The target is a hemerythrin-like domain-containing protein from Sphingomonas. Its site is a mostly helical surface that mixes hydrophobic and charged side chains.

Target sequence: MPIAKLEREHRRILELAGSLEAIVAGPRPETPGLLMLARWNFTREVLSHLSNDDALVVVPLMGDRRPHIAQLAIQSRAQLRSLYDDFENHMDRWKGLPATTEWSYYRRDVQALIRRLRARIAAEESGIHHFLPVQRADPQPGLPADRRGVATE

Starting minibinder: MADDLSFTDRLFGRIMALFILEFVESLKSYLESADDDDDDDDDVGEELEDFIESLRRHLRKAFPDDPDAQRAMERELDRLEERLRRRRR

A model of the two together, with the target as the first chain:
Amino acid sequence: MPIAKLEREHRRILELAGSLEAIVAGPRPETPGLLMLARWNFTREVLSHLSNDDALVVVPLMGDRRPHIAQLAIQSRAQLRSLYDDFENHMDRWKGLPATTEWSYYRRDVQALIRRLRARIAAEESGIHHFLPVQRADPQPGLPADRRGVATE
Amino acid sequence: MADDLSFTDRLFGRIMALFILEFVESLKSYLESADDDDDDDDDVGEELEDFIESLRRHLRKAFPDDPDAQRAMERELDRLEERLRRRRR
């Protein structure tokens, strides 16, 4: 069932966000090792999740027969593209360990990115996930378990 | 719709490539500061080796259709892993 998978991914992301946030809230590290690991784990998990979220929730609901749900999915997809742009801009701006004079700017950028991600997670779990039918997104027609390449339905 | 899935895969790859390149440069800099101490390096070193293995698994997505880049980056990761092992002794 894709909702359960996506919400497990949400919990993992929130854990990684907390780890990264704890590092940037503290003093600038003298070596980049722990920051790199936290940044990599967070970024990799988020990007994988956004791809899954797009394929399993957003794109299918853009075709929903109920117009208000399709419109919510369209708005959600625009936010999703904006999150990818934010991540790319963040990675392009912050190459390597930020200089001491830039550490507070780096902290704020990371915190802003995490805040936007937390807000999307909360909105999805309180909203758009409720419009996915147990069978509609998945079994019928499912993705991770039953819908991924299965045409017998 | 297939274009939409390809869109997110392409963005994943671009951002991953940026991160791998940055990681390699950051780790080179870390290893060049050879006067770092001892005990904490063992724990960090182990995590960095696991991280390098994870990056190997993403090279094809980060550098799609570019096996020369994949091989070059794999060689860089191999060198860095060996330097980490020597430093942990």

At the start, binder helix 1 ran across target Y84, L47, M91 and M36, while helix 2 lay against target L34, L37, W40 and R44. All structures and binding changes described here were computed, not measured. Mutations always refer to the binder.

## Design 1: L11T, S54N

L11T with S54N was predicted to weaken binding relative to the start, then the current lead. L11 had packed against target Y84, and S54 had hydrogen-bonded to target R44. The variant could not be placed reliably. Threonine's smaller hydrophobic surface may have mattered, but neither mutation was tested alone.

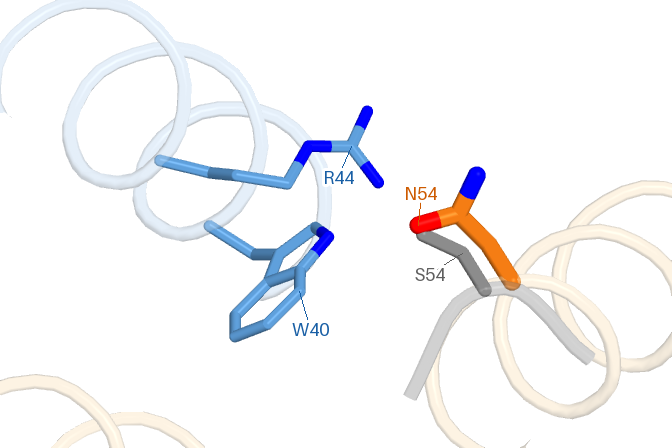
S54N laid onto the earlier pose near target W40 and R44, with the old side chain gray, the new one orange and target residues blue. Throughout, dashed lines are the polar contacts of just the one model drawn; only those that persist from model to model count as bonds in the text.

## Design 2: V44D, F51L

Compared with the current lead, V44D and F51L produced much tighter predicted binding, and both were carried forward. V44 had rested on target L34. Aspartate instead hydrogen-bonded to target T31 and the backbone of G33 and L34, plausibly because the first turn of a helix offers free amide groups. L51 kept phenylalanine's contacts with target L37 and W40 and added M36. Their separate contributions were unknown.

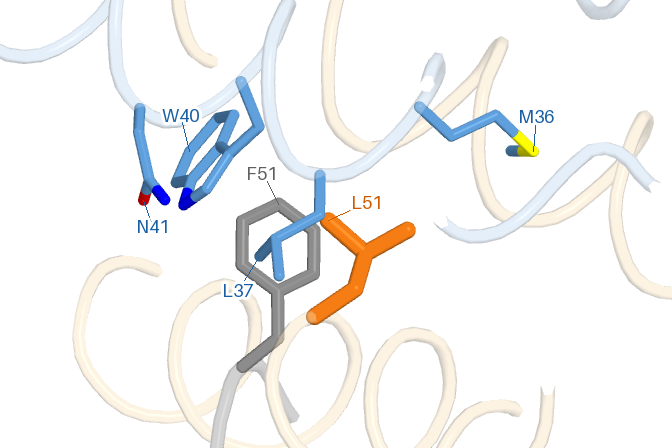
F51L beside target M36, L37, W40 and N41.

## Design 3: L27P, D44Y

With L27P and D44Y, the binder likely ranked far below the current lead. L27 had made no consistent target contact, but proline could have disrupted helix 1. Tyrosine removed the carboxylate that had bonded to target T31, G33 and L34. No dependable pose emerged to test either explanation.

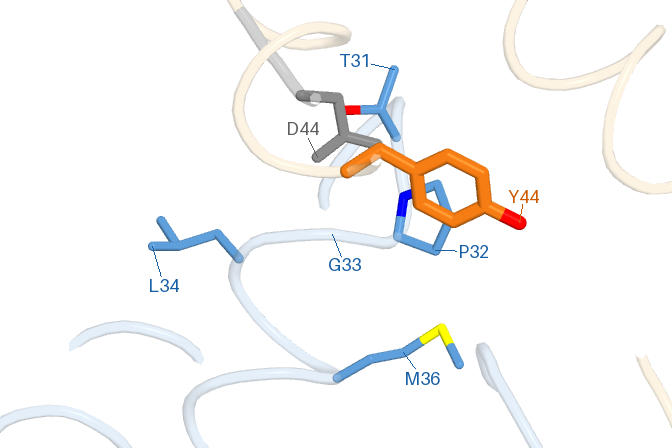
D44Y laid onto the earlier pose near target T31, P32, G33, L34 and M36.

## Design 4: L27F, D44R

L27F with D44R weakened predicted binding. F27 gained packing against target M36, but the new arginine only grazed target L37, and aspartate's hydrogen bonds were gone. Arginine cannot accept bonds from backbone amides, which may explain the decline.

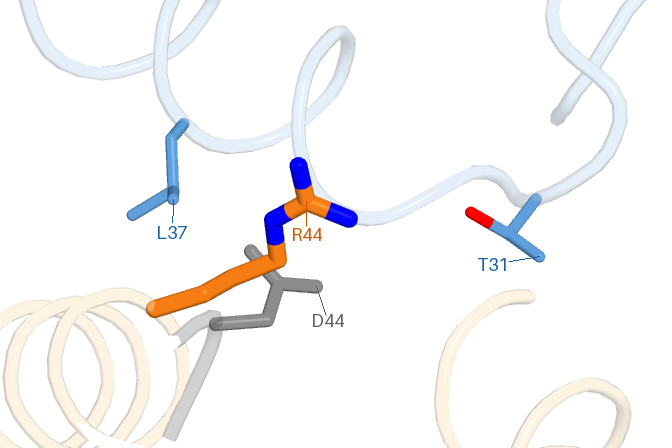
D44R near target T31 and L37, with the old binder laid onto the new pose.

## Design 5: D50E, L55P

D50E and L55P produced much looser predicted binding than the current lead. Neither acid at position 50 held a target contact. P55 still touched target W40, as leucine had, but binder H58 lost W40 and Y30 lost target T31. Proline probably distorted helix 2.

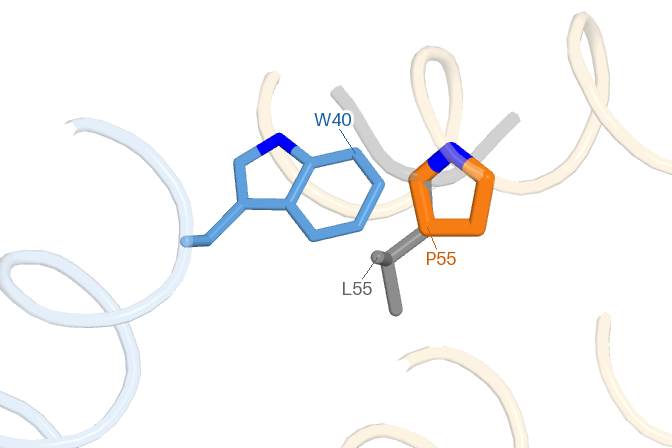
L55P beside target W40.

## Design 6: L5N, R14Y, L18V, L51I

With L5N, R14Y, L18V and L51I, the binder likely ranked well below the current lead and had no trustworthy pose. L5 and L18 had made only glancing contacts. R14 had formed a salt bridge with target E88, which tyrosine cannot do, and L51 had packed against target M36, L37 and W40. Valine and isoleucine also favor helices less than leucine does, so several causes were possible.

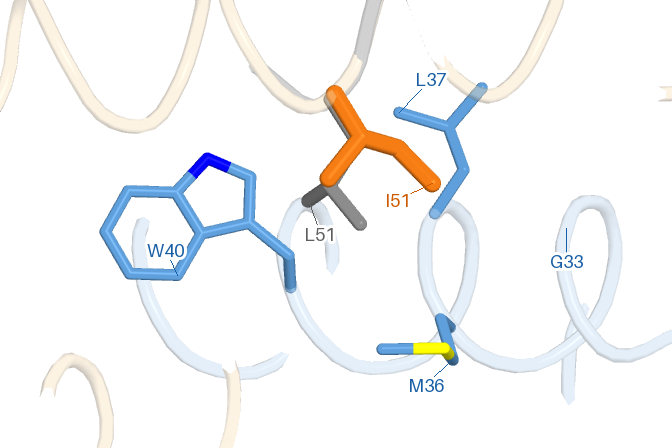
L51I laid onto the earlier pose near target G33, M36, L37 and W40.

## Design 7: I15F, S26L

I15F with S26L left predicted binding about unchanged and was not kept. F15 retained isoleucine's contacts with target L47, Y84 and E88, but not F87. L26 packed on target M36 and G96, giving up serine's hydrogen bond to the G96 backbone. Binder R14 lost its salt bridge while T8 gained a hydrogen bond to target D54, so gains and losses may have canceled.

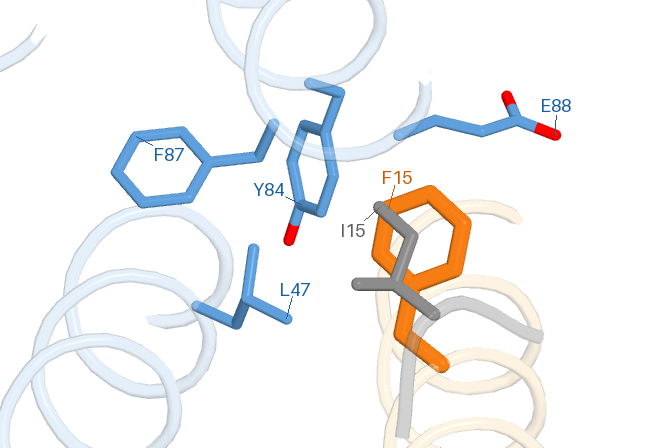
I15F among target L47, Y84, F87 and E88.

## Design 8: L11R, I15F

L11R and I15F produced tighter predicted binding, and this design became the current lead. R11 kept leucine's packing on target Y84 and added salt bridges to D85 and E88; arginine's long stem and charged tip suit an aromatic ring bordered by acids. F15 traded target Y84 and F87 for T43 and M91. Since I15F was also in the neutral design 7, L11R was the likelier contributor, though it was never tested alone.

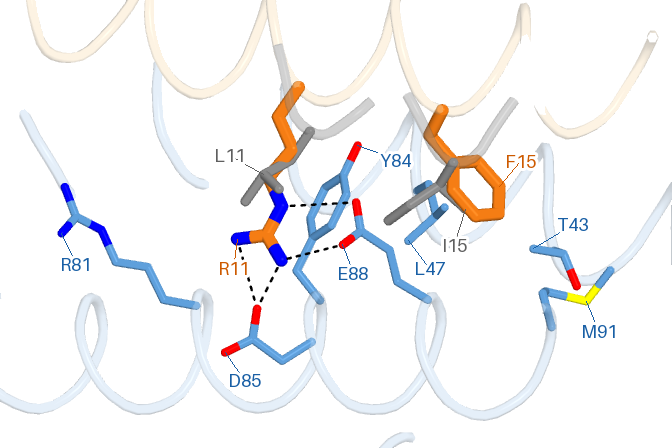
I15F and L11R among target T43, L47, R81, Y84, D85, E88 and M91.

## Design 9: L27I, E47N

With L27I and E47N, the binder likely ranked alongside the current lead, which stayed in place. I27 only brushed target M36, where leucine had packed. The shorter N47 kept target G33 and L34 but lost L37. Binder S26 picked up M36, perhaps compensating.

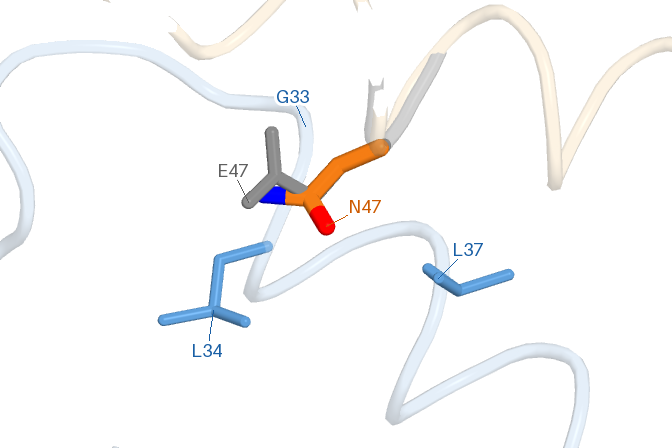
E47N beside target G33, L34 and L37.

## Design 10: S54D, H58F

S54D with H58F greatly weakened predicted binding. The aspartate kept serine's hydrogen bond to target W40 and added a salt bridge to target R44, while F58 packed on both, as histidine had. These local contacts did not explain the result. Farther away, helix 1 lost hydrogen bonds to target R77 and D54 and packing on T43, suggesting that the binder had shifted.

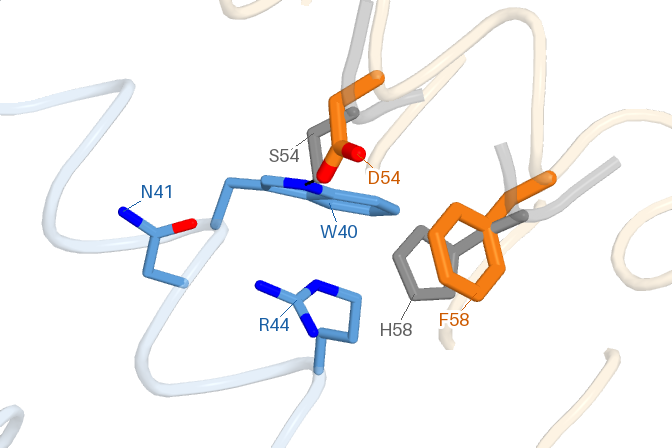
S54D and H58F beside target W40, N41 and R44.

## Design 11: L48F, H58R

L48F and H58R produced much looser predicted binding than the current lead, with no reliable pose. L48 had sat against target G33, where a ring may not have fitted. H58 had packed on target W40 and R44, so arginine there could have met charge repulsion.

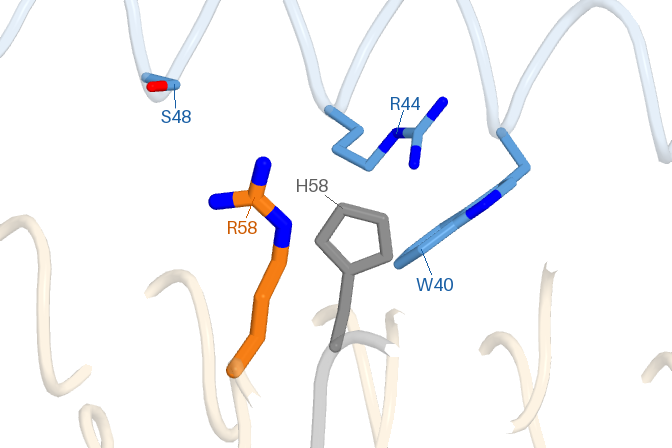
H58R near target W40, R44 and S48.

## Design 12: L18K, S26W, D43E, E47F

With L18K, S26W, D43E and E47F, the binder likely ranked above the current lead, and all four were carried forward. Where L18 had lacked a stable contact, lysine packed on target M91 and formed a salt bridge with D92. W26 covered target P32, M36 and G96, a patch serine had hardly reached. F47 kept glutamate's contacts with target G33, L34 and L37, and probably suited that nonpolar surface better. Position 43 stayed off the interface. The gain belonged to the set, and came despite binder E22 now lying near the like-charged D92.

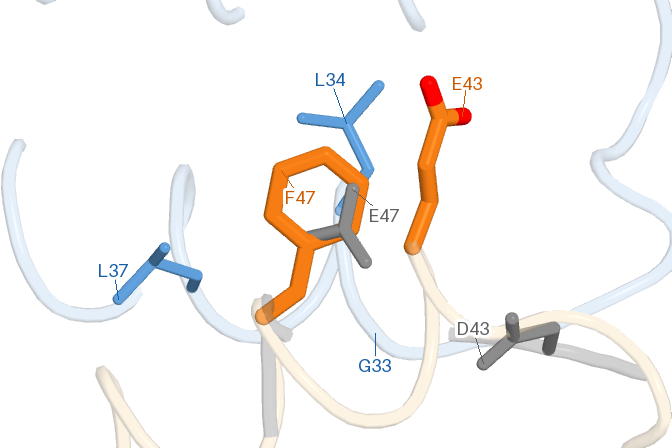
E47F and D43E near target G33, L34 and L37.

## Design 13: F15Y, F19L, L51M, L55Q

Together, F15Y, F19L, L51M and L55Q sharply weakened predicted binding and left the pose uncertain. F15 had packed among target L47, Y84, F87, E88 and M91, while F19, L51 and L55 had all touched target W40. Adding polar groups and removing a ring plausibly disrupted this hydrophobic center, though no single mutation could be blamed.

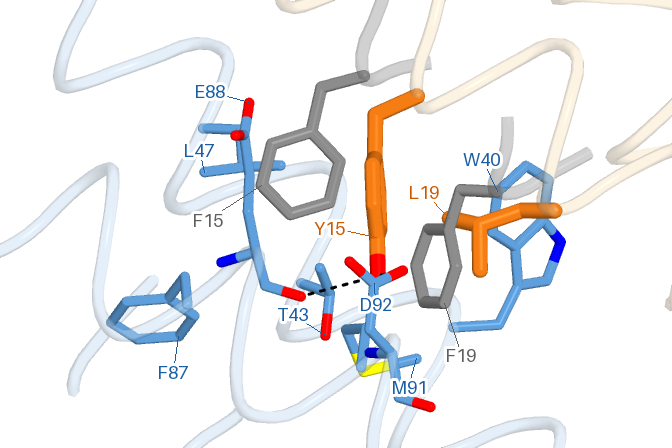
F15Y and F19L among target W40, T43, L47, F87, E88, M91 and D92.

## Design 14: R10K, Y30Q

R10K and Y30Q produced predicted binding roughly equivalent to the current lead's and were not kept. Position 10 had no lasting target contact with either side chain. Q30 lost tyrosine's packing on target P32, suggesting that this edge contact was dispensable, although contacts around binder T8 and F12 also rearranged.

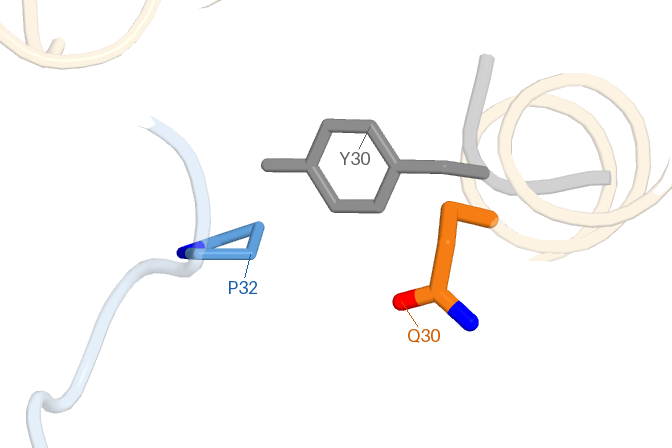
Y30Q near target P32.

## Design 15: D50E, L55M

With D50E and L55M, the binder likely ranked level with the current lead, which was retained. E50 touched target L37, as aspartate now did, and M55 took over leucine's packing on target W40. Methionine is hydrophobic and helix-friendly, so it plausibly served the same role. Tolerance of D50E here pointed to proline as the problem in design 5.

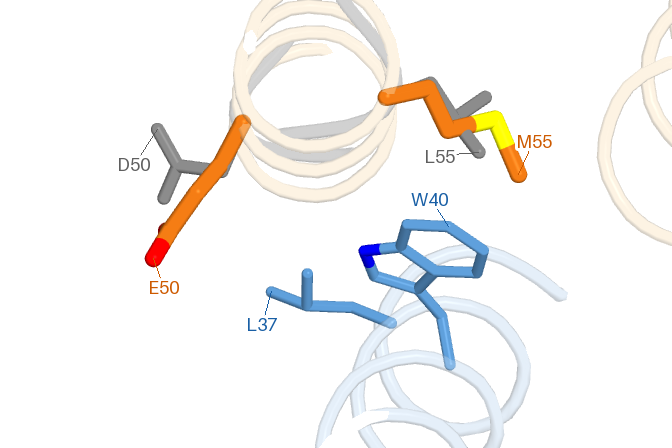
D50E and L55M beside target L37 and W40.

## What the predictions favor

Design 12 was the best overall, with a confidently modelled interface and much stronger predicted binding than the start. It carried L11R, I15F, L18K, S26W, D43E, V44D, E47F and F51L.

Final sequence: MADDLSFTDRRFGRFMAKFILEFVEWLKSYLESADDDDDDDDEDGEFLEDLIESLRRHLRKAFPDDPDAQRAMERELDRLEERLRRRRR

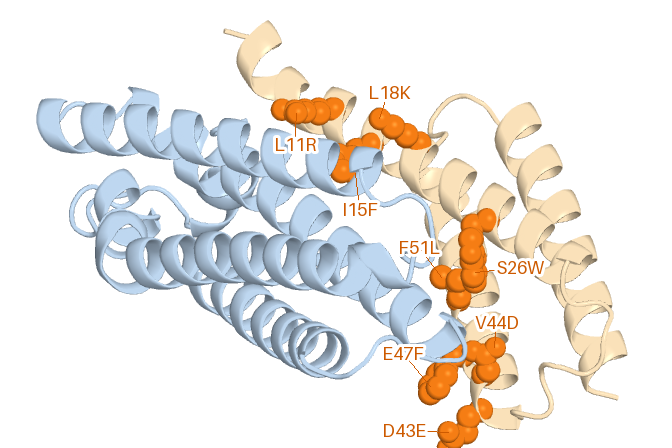
The final complex, with the target pale blue, the binder pale orange and side chains that differ from the start as orange spheres.

The predictions favored a hydrophobic center, with binder F15 against target L47, Y84 and M91, and binder F19, L51 and leucine or methionine at 55 around target W40. The best design extended this with aromatic residues at 26 and 47, covering target P32, M36, L34 and L37.

At the edges, they favored aspartate at binder 44, facing target T31 and the neighboring backbone, and long basic side chains at 11 and 18, facing target D85, E88 and D92. Binder S54 and H58 were best left in place beside target W40 and R44, as an added salt bridge there did not ensure better predicted binding.

The designs that fared poorly suggested avoiding proline in either helix, large replacements for binder D44, and added polarity in the center. Because mutations always came in groups, these single-position preferences remained inferences.